# Mutating a minibinder against an SGNH hydrolase-type esterase domain

A tyrosine, with its broad ring and polar tip, sits among greasy side chains on a helix of the target, the SGNH hydrolase-type esterase domain-containing protein from Domibacillus aminovorans. An 80-residue minibinder with three helices is modelled against it. Every structure and binding effect here is computed, not measured.

Target sequence: MYPLHYLALGDSLTVGVGVPTFDPGFVEHYVCLSKQTLKKCIQYKKYARSGATTGDVLNMLHSPIVTEYVKHADVITITAGGNDLLNAAKIFMQTGNEKIISNVLEQSQNNYSSIMKRIHHMDKQKDFII

Starting binder: VPPAAALFLVVPYVKGSPSPAVRDFVREFRKRNSDLLDKFIDILRRIFAALEDYLRRAESSDAKPKAERLTEIRKEFFGD

The predicted pose of the binder on its target:
Amino acid sequence: MYPLHYLALGDSLTVGVGVPTFDPGFVEHYVCLSKQTLKKCIQYKKYARSGATTGDVLNMLHSPIVTEYVKHADVITITAGGNDLLNAAKIFMQTGNEKIISNVLEQSQNNYSSIMKRIHHMDKQKDFII
Amino acid sequence: VPPAAALFLVVPYVKGSPSPAVRDFVREFRKRNSDLLDKFIDILRRIFAALEDYLRRAESSDAKPKAERLTEIRKEFFGD
């Protein structure tokens, strides 16, 4: 019986720090409860950083260690985008240029597309279910 | 599903045809984290709300036009 490999990428939500009332440690809870319910061996890795943006997560996918995690993963989850918007909000407050908000929303969507494309490139058998 | 959902891509990325074990694990994720997307969307809405409120309370001559433009960006992004 082979273990299921789960890779969790992302920001503070994936780390589980700084969100005490909001499903803290959702990765660990999900794995623990899924082991009990499915009676299945699940091995997981977290590769996440508090404050990470979608661009930071895309950069994580250039790490050789993360590349190996992706190639072995059966399931990947990604949390990112809140820090992108928060960082853009600070710049908007300083400059008054509301286009910075529009740009970060578009750039975050483009970064997610690049993340998916890179994961697909690392393992040509990985595909998205519509 | 709001446009903001595209930013908050908690996507179970599966290899090829998912095995029954992988399908069961993804099903458990959706069951146990069904509101995770809603929670993330709420965080984004709260950031917009805080910015708009701050600008509407500010006394600078530039604050009202900035608040109006930010409101329009928010409405478009969330589909309001």

Each candidate is compared with the parent, the best design so far. Mutations always refer to the binder, and when several come together, their individual effects remain uncertain.

## K15L/R32G

What is the binding outcome of K15L/R32G? Prediction: a large reduction.

In the parent, loop residue K15 forms a salt bridge with target D123, and R32 on helix 2 hydrogen-bonds to target T37. Neither leucine nor glycine can supply those side-chain bonds, and glycine may loosen the helix. The candidate has no reliable pose.

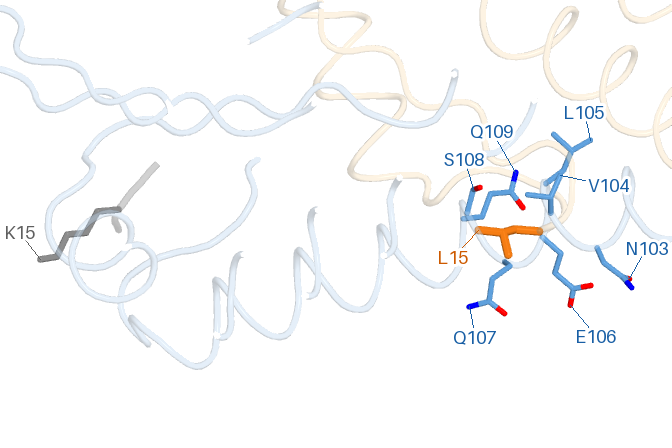
K15L laid onto the parent's pose near target N103 to Q109, with the old side chain gray, the new one orange and target residues blue. The close-ups each come from a single predicted structure, whose polar contacts are dashed; the text counts only contacts that most of the models share.

## L7A/L9H

Could L7A/L9H strengthen predicted binding? Prediction: yes, it likely does.

L7 on helix 1 lies against target S108 and Q109, and loop residue L9 against target Y112. Their replacements make only glancing contacts, but binder F8 picks up S108 and Y112. Shedding bulk may let this segment settle differently. This candidate becomes the parent.

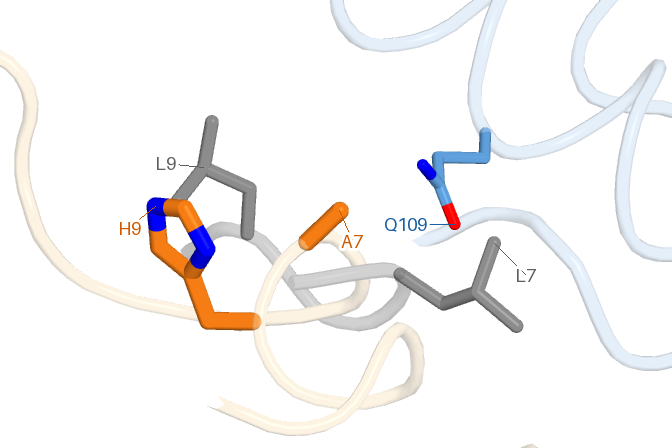
L7A/L9H near target Q109, with the old binder laid onto the new pose.

## F8I/F29S/L44A/L55I

If we make F8I/F29S/L44A/L55I, do we lose predicted affinity? Prediction: yes, it falls sharply.

Binder F8 covers target G81, S108 and Y112. Along helix 2, F29 meets target F26 and Y30, L44 meets target L85, and L55 meets target F92. Shrinking or reshaping all four probably removes too much nonpolar contact, and no dependable pose emerges.

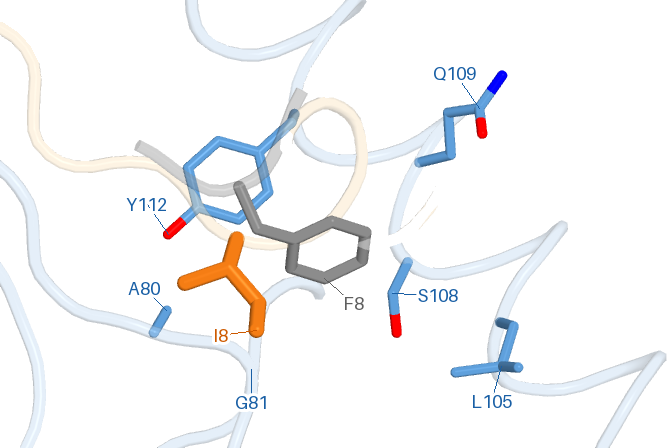
F8I laid onto the parent's pose near target A80, G81, S108 and Y112.

## F25W/Y54Q

How does F25W/Y54Q affect binding? Prediction: a large reduction.

F25 on helix 2 fills a pocket lined by target L4, Y6, Y30, S34, L38, I42 and V75. Tryptophan keeps these neighbours and adds a hydrogen bond to S34, while Q54 only grazes target M93, where Y54 rested. The binder shifts, perhaps to accommodate the larger ring.

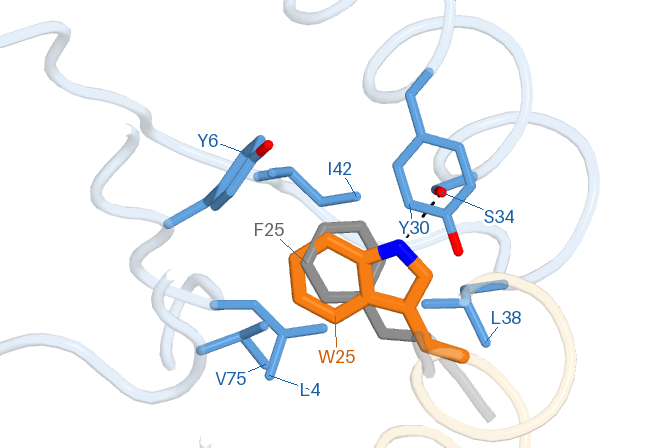
F25W among target L4, Y6, Y30, S34, L38, I42 and V75.

## F29Y/F40R/L51M/F77L

Could F29Y/F40R/L51M/F77L boost predicted binding? Prediction: yes, it likely does.

On helix 2, Y29 keeps target F26 and Y30 and adds T77. R40 retains target L13 but loses A80, and M51 retains target A89 and M93 but loses F92. On helix 3, L77 inherits target L105.

Binder A7 also gains target G81 and L85 and a backbone hydrogen bond to S108, so the benefit may be partly indirect. All four mutations pass into the new parent.

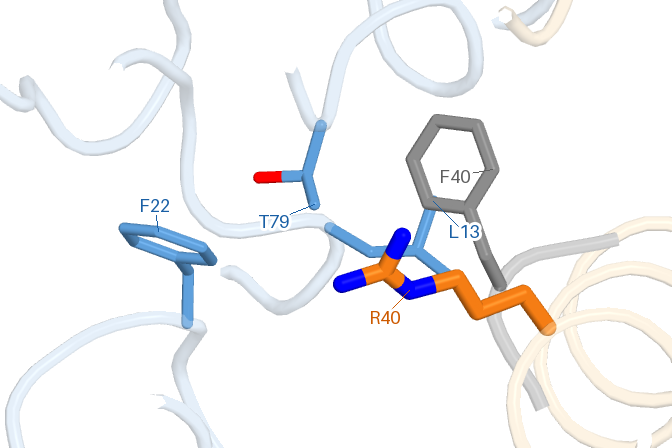
F40R near target L13, F22 and T79, with the old binder laid onto the new pose.

## L44F/R69Q

Does L44F/R69Q cost predicted affinity? Prediction: yes, a great deal.

F44 touches target G82 and L86, just as leucine does. On helix 3, Q69 stays against target F92 but, being neutral, loses arginine's salt bridge to target E98. The missing charge is a plausible cause, though the bulkier F44 may contribute.

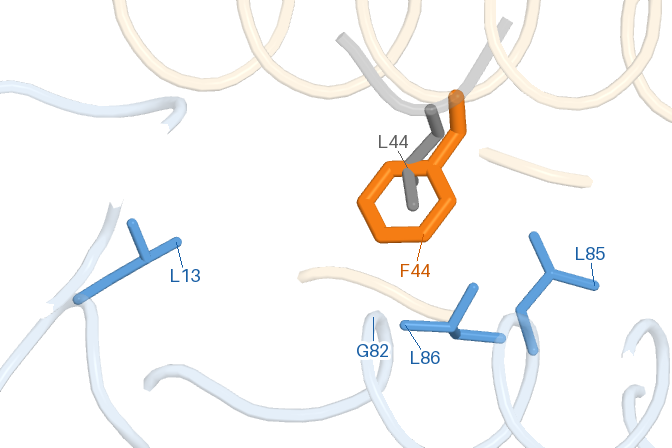
L44F near target L13, G82, L85 and L86.

## P3W/K66Y

What does P3W/K66Y do to binding? Prediction: it weakens it greatly.

P3 on helix 1 only brushes target L105. K66 on helix 3 lies along target F92 and hydrogen-bonds to the backbone of M93. Two large rings may fit poorly here, but the pose is too uncertain to tell.

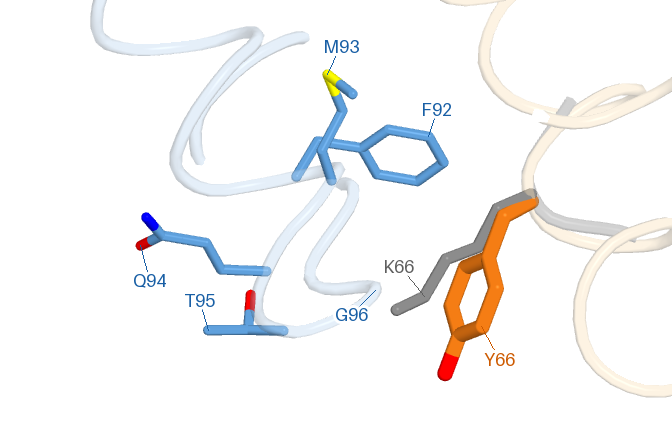
K66Y laid onto the parent's pose near target F92 to G96.

## A7V/D24V/F48L/L70I

Could A7V/D24V/F48L/L70I tighten predicted binding? Prediction: no, it likely becomes much weaker.

V7 only skims the surface where alanine sat against target G81 and L85. On helix 2, V24 adds target T37, while L48 loses phenylalanine's contact with target A89. On helix 3, I70 trades target F92 for E98. The binder shifts and its F25 leaves target Y30, suggesting that shape matters even among hydrophobic side chains.

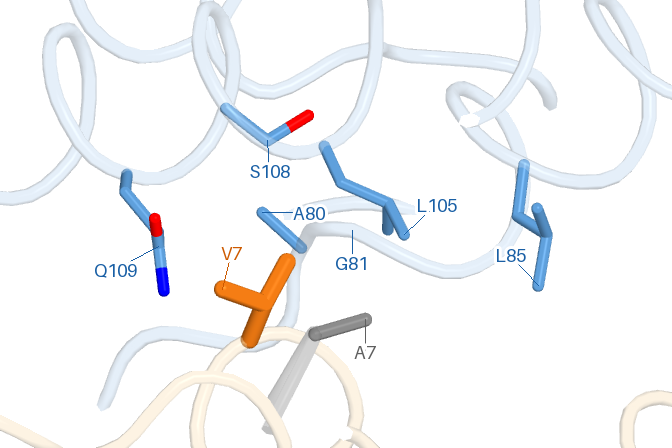
A7V near target A80, G81, L85 and S108.

## F8L/Y54N

If we make F8L/Y54N, do we lose predicted affinity? Prediction: no, it is about the same.

L8 keeps target G81 and exchanges G82 for L85. N54 lets go of target M93, while binder F48 gains target L85 and L86. Either the tyrosine's contact is dispensable or the gains offset it. The parent stays.

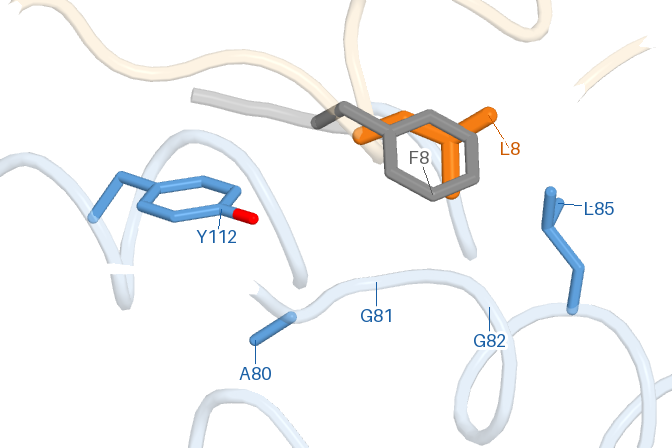
F8L near target G81, G82 and L85.

## A6G/R32W/I43G/Y54F

What is the binding outcome of A6G/R32W/I43G/Y54F? Prediction: a large reduction.

R32 hydrogen-bonds to target H29 and lies against Y30 and L33, whereas tryptophan only grazes L33. F54 keeps target M93. Positions 6 and 43 have little or no target contact before or after, but glycine there could destabilize helices 1 and 2.

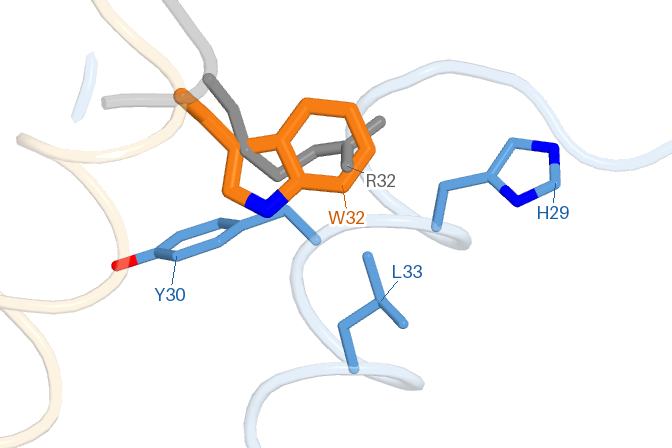
R32W near target H29, Y30 and L33.

## A6P/I47V

Could A6P/I47V improve predicted binding? Prediction: no, it likely reduces it.

V47 on helix 2 keeps target L86 and adds V19. P6, like alanine, makes only light contact, but its neighbour A7 loses target G81, L85 and the bond to S108. Proline's rigid backbone may disturb the end of helix 1.

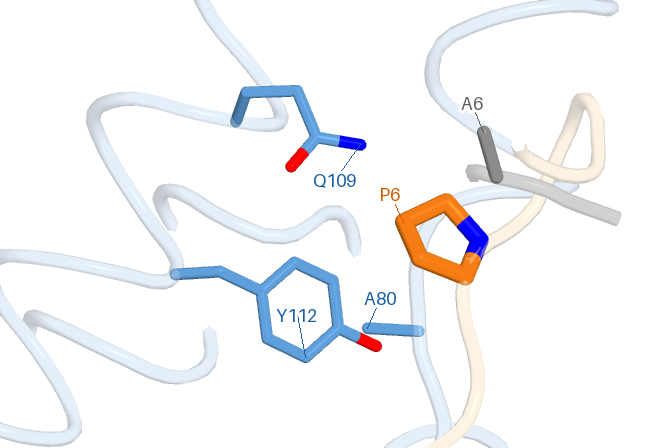
A6P near target A80, Q109 and Y112, with the old binder laid onto the new pose.

## F25I/E28N

Does F25I/E28N cost predicted affinity? Prediction: yes, affinity falls.

I25 keeps target L4, S34 and L38 but loses Y6, I42, V75 and Y30, including the backbone hydrogen bond. Position 28, also on helix 2, remains marginal. Isoleucine branches close to the backbone, which may limit its reach into the pocket.

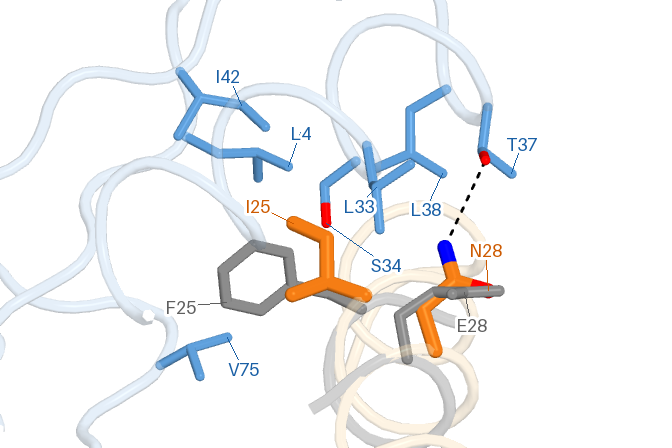
F25I/E28N near target L4, L33, S34, T37 and L38.

## V26I/I43M

How does V26I/I43M affect binding? Prediction: a large reduction.

On helix 2, I26 loses valine's contact with target V75, and position 43 stays off the target. Binder A7 also slips from target G81, L85 and S108. These contacts do not readily explain so large a drop.

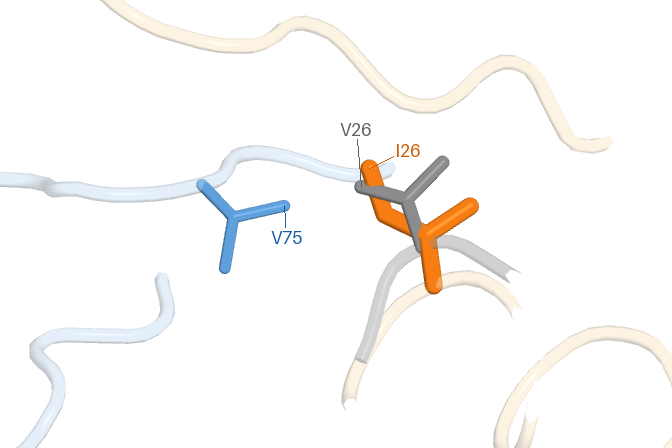
V26I near target V75.

## A4D/Y13Q

Could A4D/Y13Q strengthen predicted binding? Prediction: no, it likely weakens it greatly.

Loop residue Y13 pairs its backbone with target I76, rests on I76, M116, I119 and H120, and hydrogen-bonds to H120. Q13 holds none of these. D4 on helix 1 loses alanine's faint contact with target L85 and L105. The binder moves, plausibly because an aromatic anchor is gone.

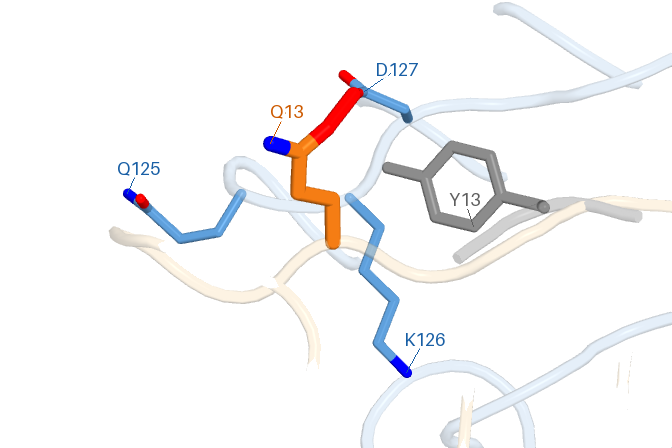
Y13Q near target Q125, K126 and D127, with the old binder laid onto the new pose.

## F25H/R69L

If we make F25H/R69L, do we lose predicted affinity? Prediction: yes, it falls steeply.

Histidine offers a polar ring to the largely greasy pocket around target L4 and L38, and leucine cannot replace R69's salt bridge with target E98. Either could hurt, and the candidate finds no trustworthy pose.

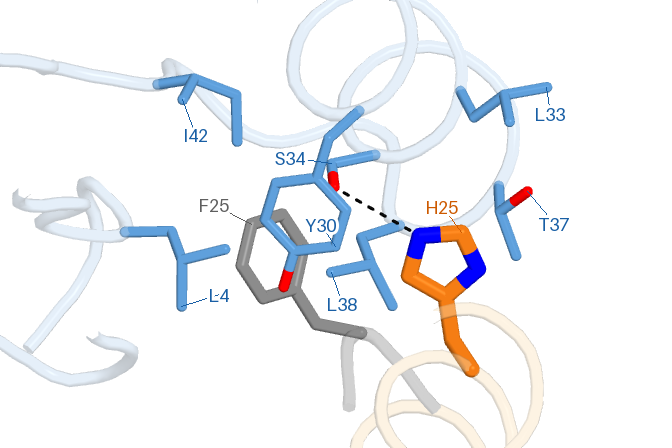
F25H near target L4, Y30, L38 and I42.

## V22F/L36Y

What does V22F/L36Y do to binding? Prediction: it weakens it greatly.

On helix 2, F22 contacts target L38 where valine contacted L4, and Y36 keeps leucine's partner, target F26. Binder D24 loses target L38, and binder A7 loses its bond to target S108. The added bulk may disturb the helix's seating.

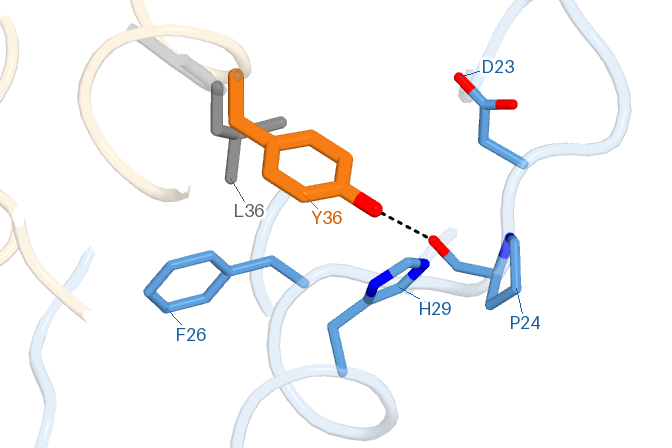
L36Y near target D23, P24, F26 and H29.

## V11E/F25L

Could V11E/F25L boost predicted binding? Prediction: yes, it likely does.

L25 keeps target L4, Y30, L38 and V75 and the backbone hydrogen bond to Y30, while giving up Y6, S34 and I42. Leucine branches farther out than isoleucine, which may suit this pocket. Loop position 11 has no lasting target contact with either side chain, though it could act indirectly. Binder A7 switches its backbone bond from target S108 to Y112. Both mutations enter the new parent.

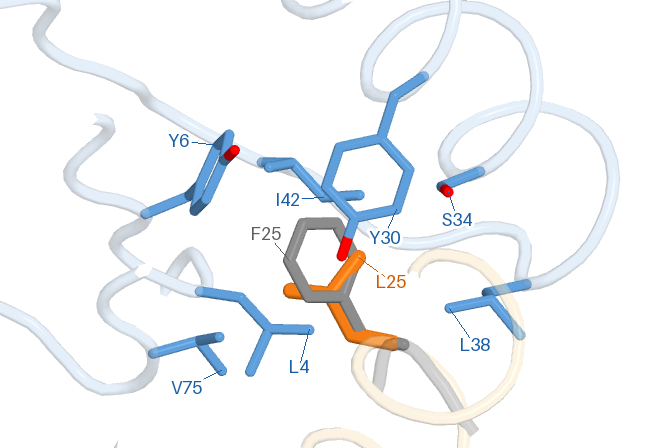
F25L among target L4, Y30, L38 and V75.

## P12V/K66R

Does P12V/K66R cost predicted affinity? Prediction: yes, affinity falls.

R66 keeps target F92 and extends lysine's hydrogen bonding to the backbones of target Q94 and T95. V12 only brushes target T77, where proline sat firmly. The binder's loop gains backbone bonds to target I78 and A80, but its A7 loses target G81, L85 and Y112. Removing proline may rearrange the loop at a cost the new bonds do not repay.

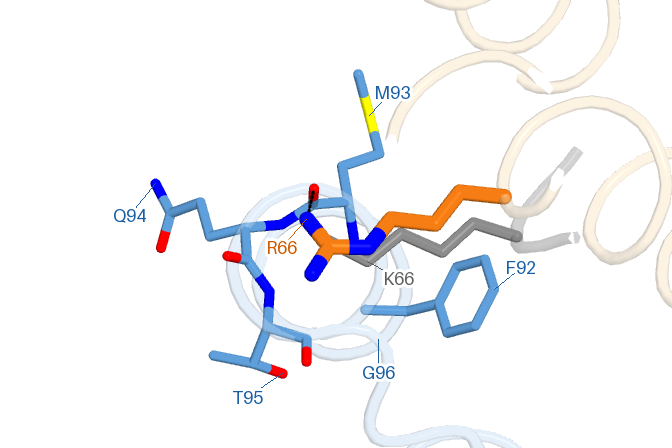
K66R near target F92, M93, Q94, T95 and G96.

## The resulting design

The best design is the V11E/F25L candidate, which also carries L7A/L9H and F29Y/F40R/L51M/F77L. Its interface is modelled with confidence, and it is predicted to bind far better than the starting binder.

Final binder: VPPAAAAFHVEPYVKGSPSPAVRDLVREYRKRNSDLLDKRIDILRRIFAAMEDYLRRAESSDAKPKAERLTEIRKELFGD

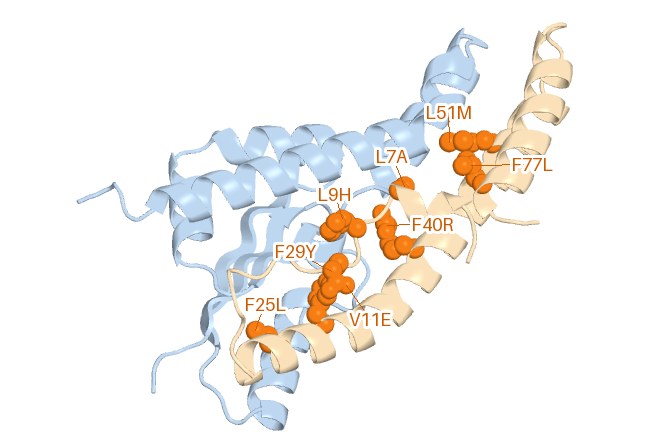
The final complex, with the target pale blue, the binder pale orange and side chains that differ from the start as orange spheres.

## What this target wants

Because mutations come in groups, these preferences are inferences. Along binder helix 2, the predictions favor well-fitted hydrophobic side chains: leucine at 25 in the pocket by target L4, Y30, L38 and V75, an aromatic at 29 against target F26 and Y30, and L44, I47, F48 and M51 along target L85 to M93. Position 54 appears more forgiving.

Near the binder's N-terminus, they favor a small alanine at 7, a hydrophobic residue at 8, proline at 12 and tyrosine at 13, beside target I76 and H120. They also favor keeping long, positive side chains: K15 for target D123, R69 for target E98, and R32 and K66 lying along target aromatic rings.

The predictions argue against combinations that put tryptophan, histidine or isoleucine at 25, enlarge 22 and 36, remove those salt bridges, or introduce glycine or proline into the helices. Extra contacts alone do not assure stronger predicted binding, so check what each mutation displaces elsewhere.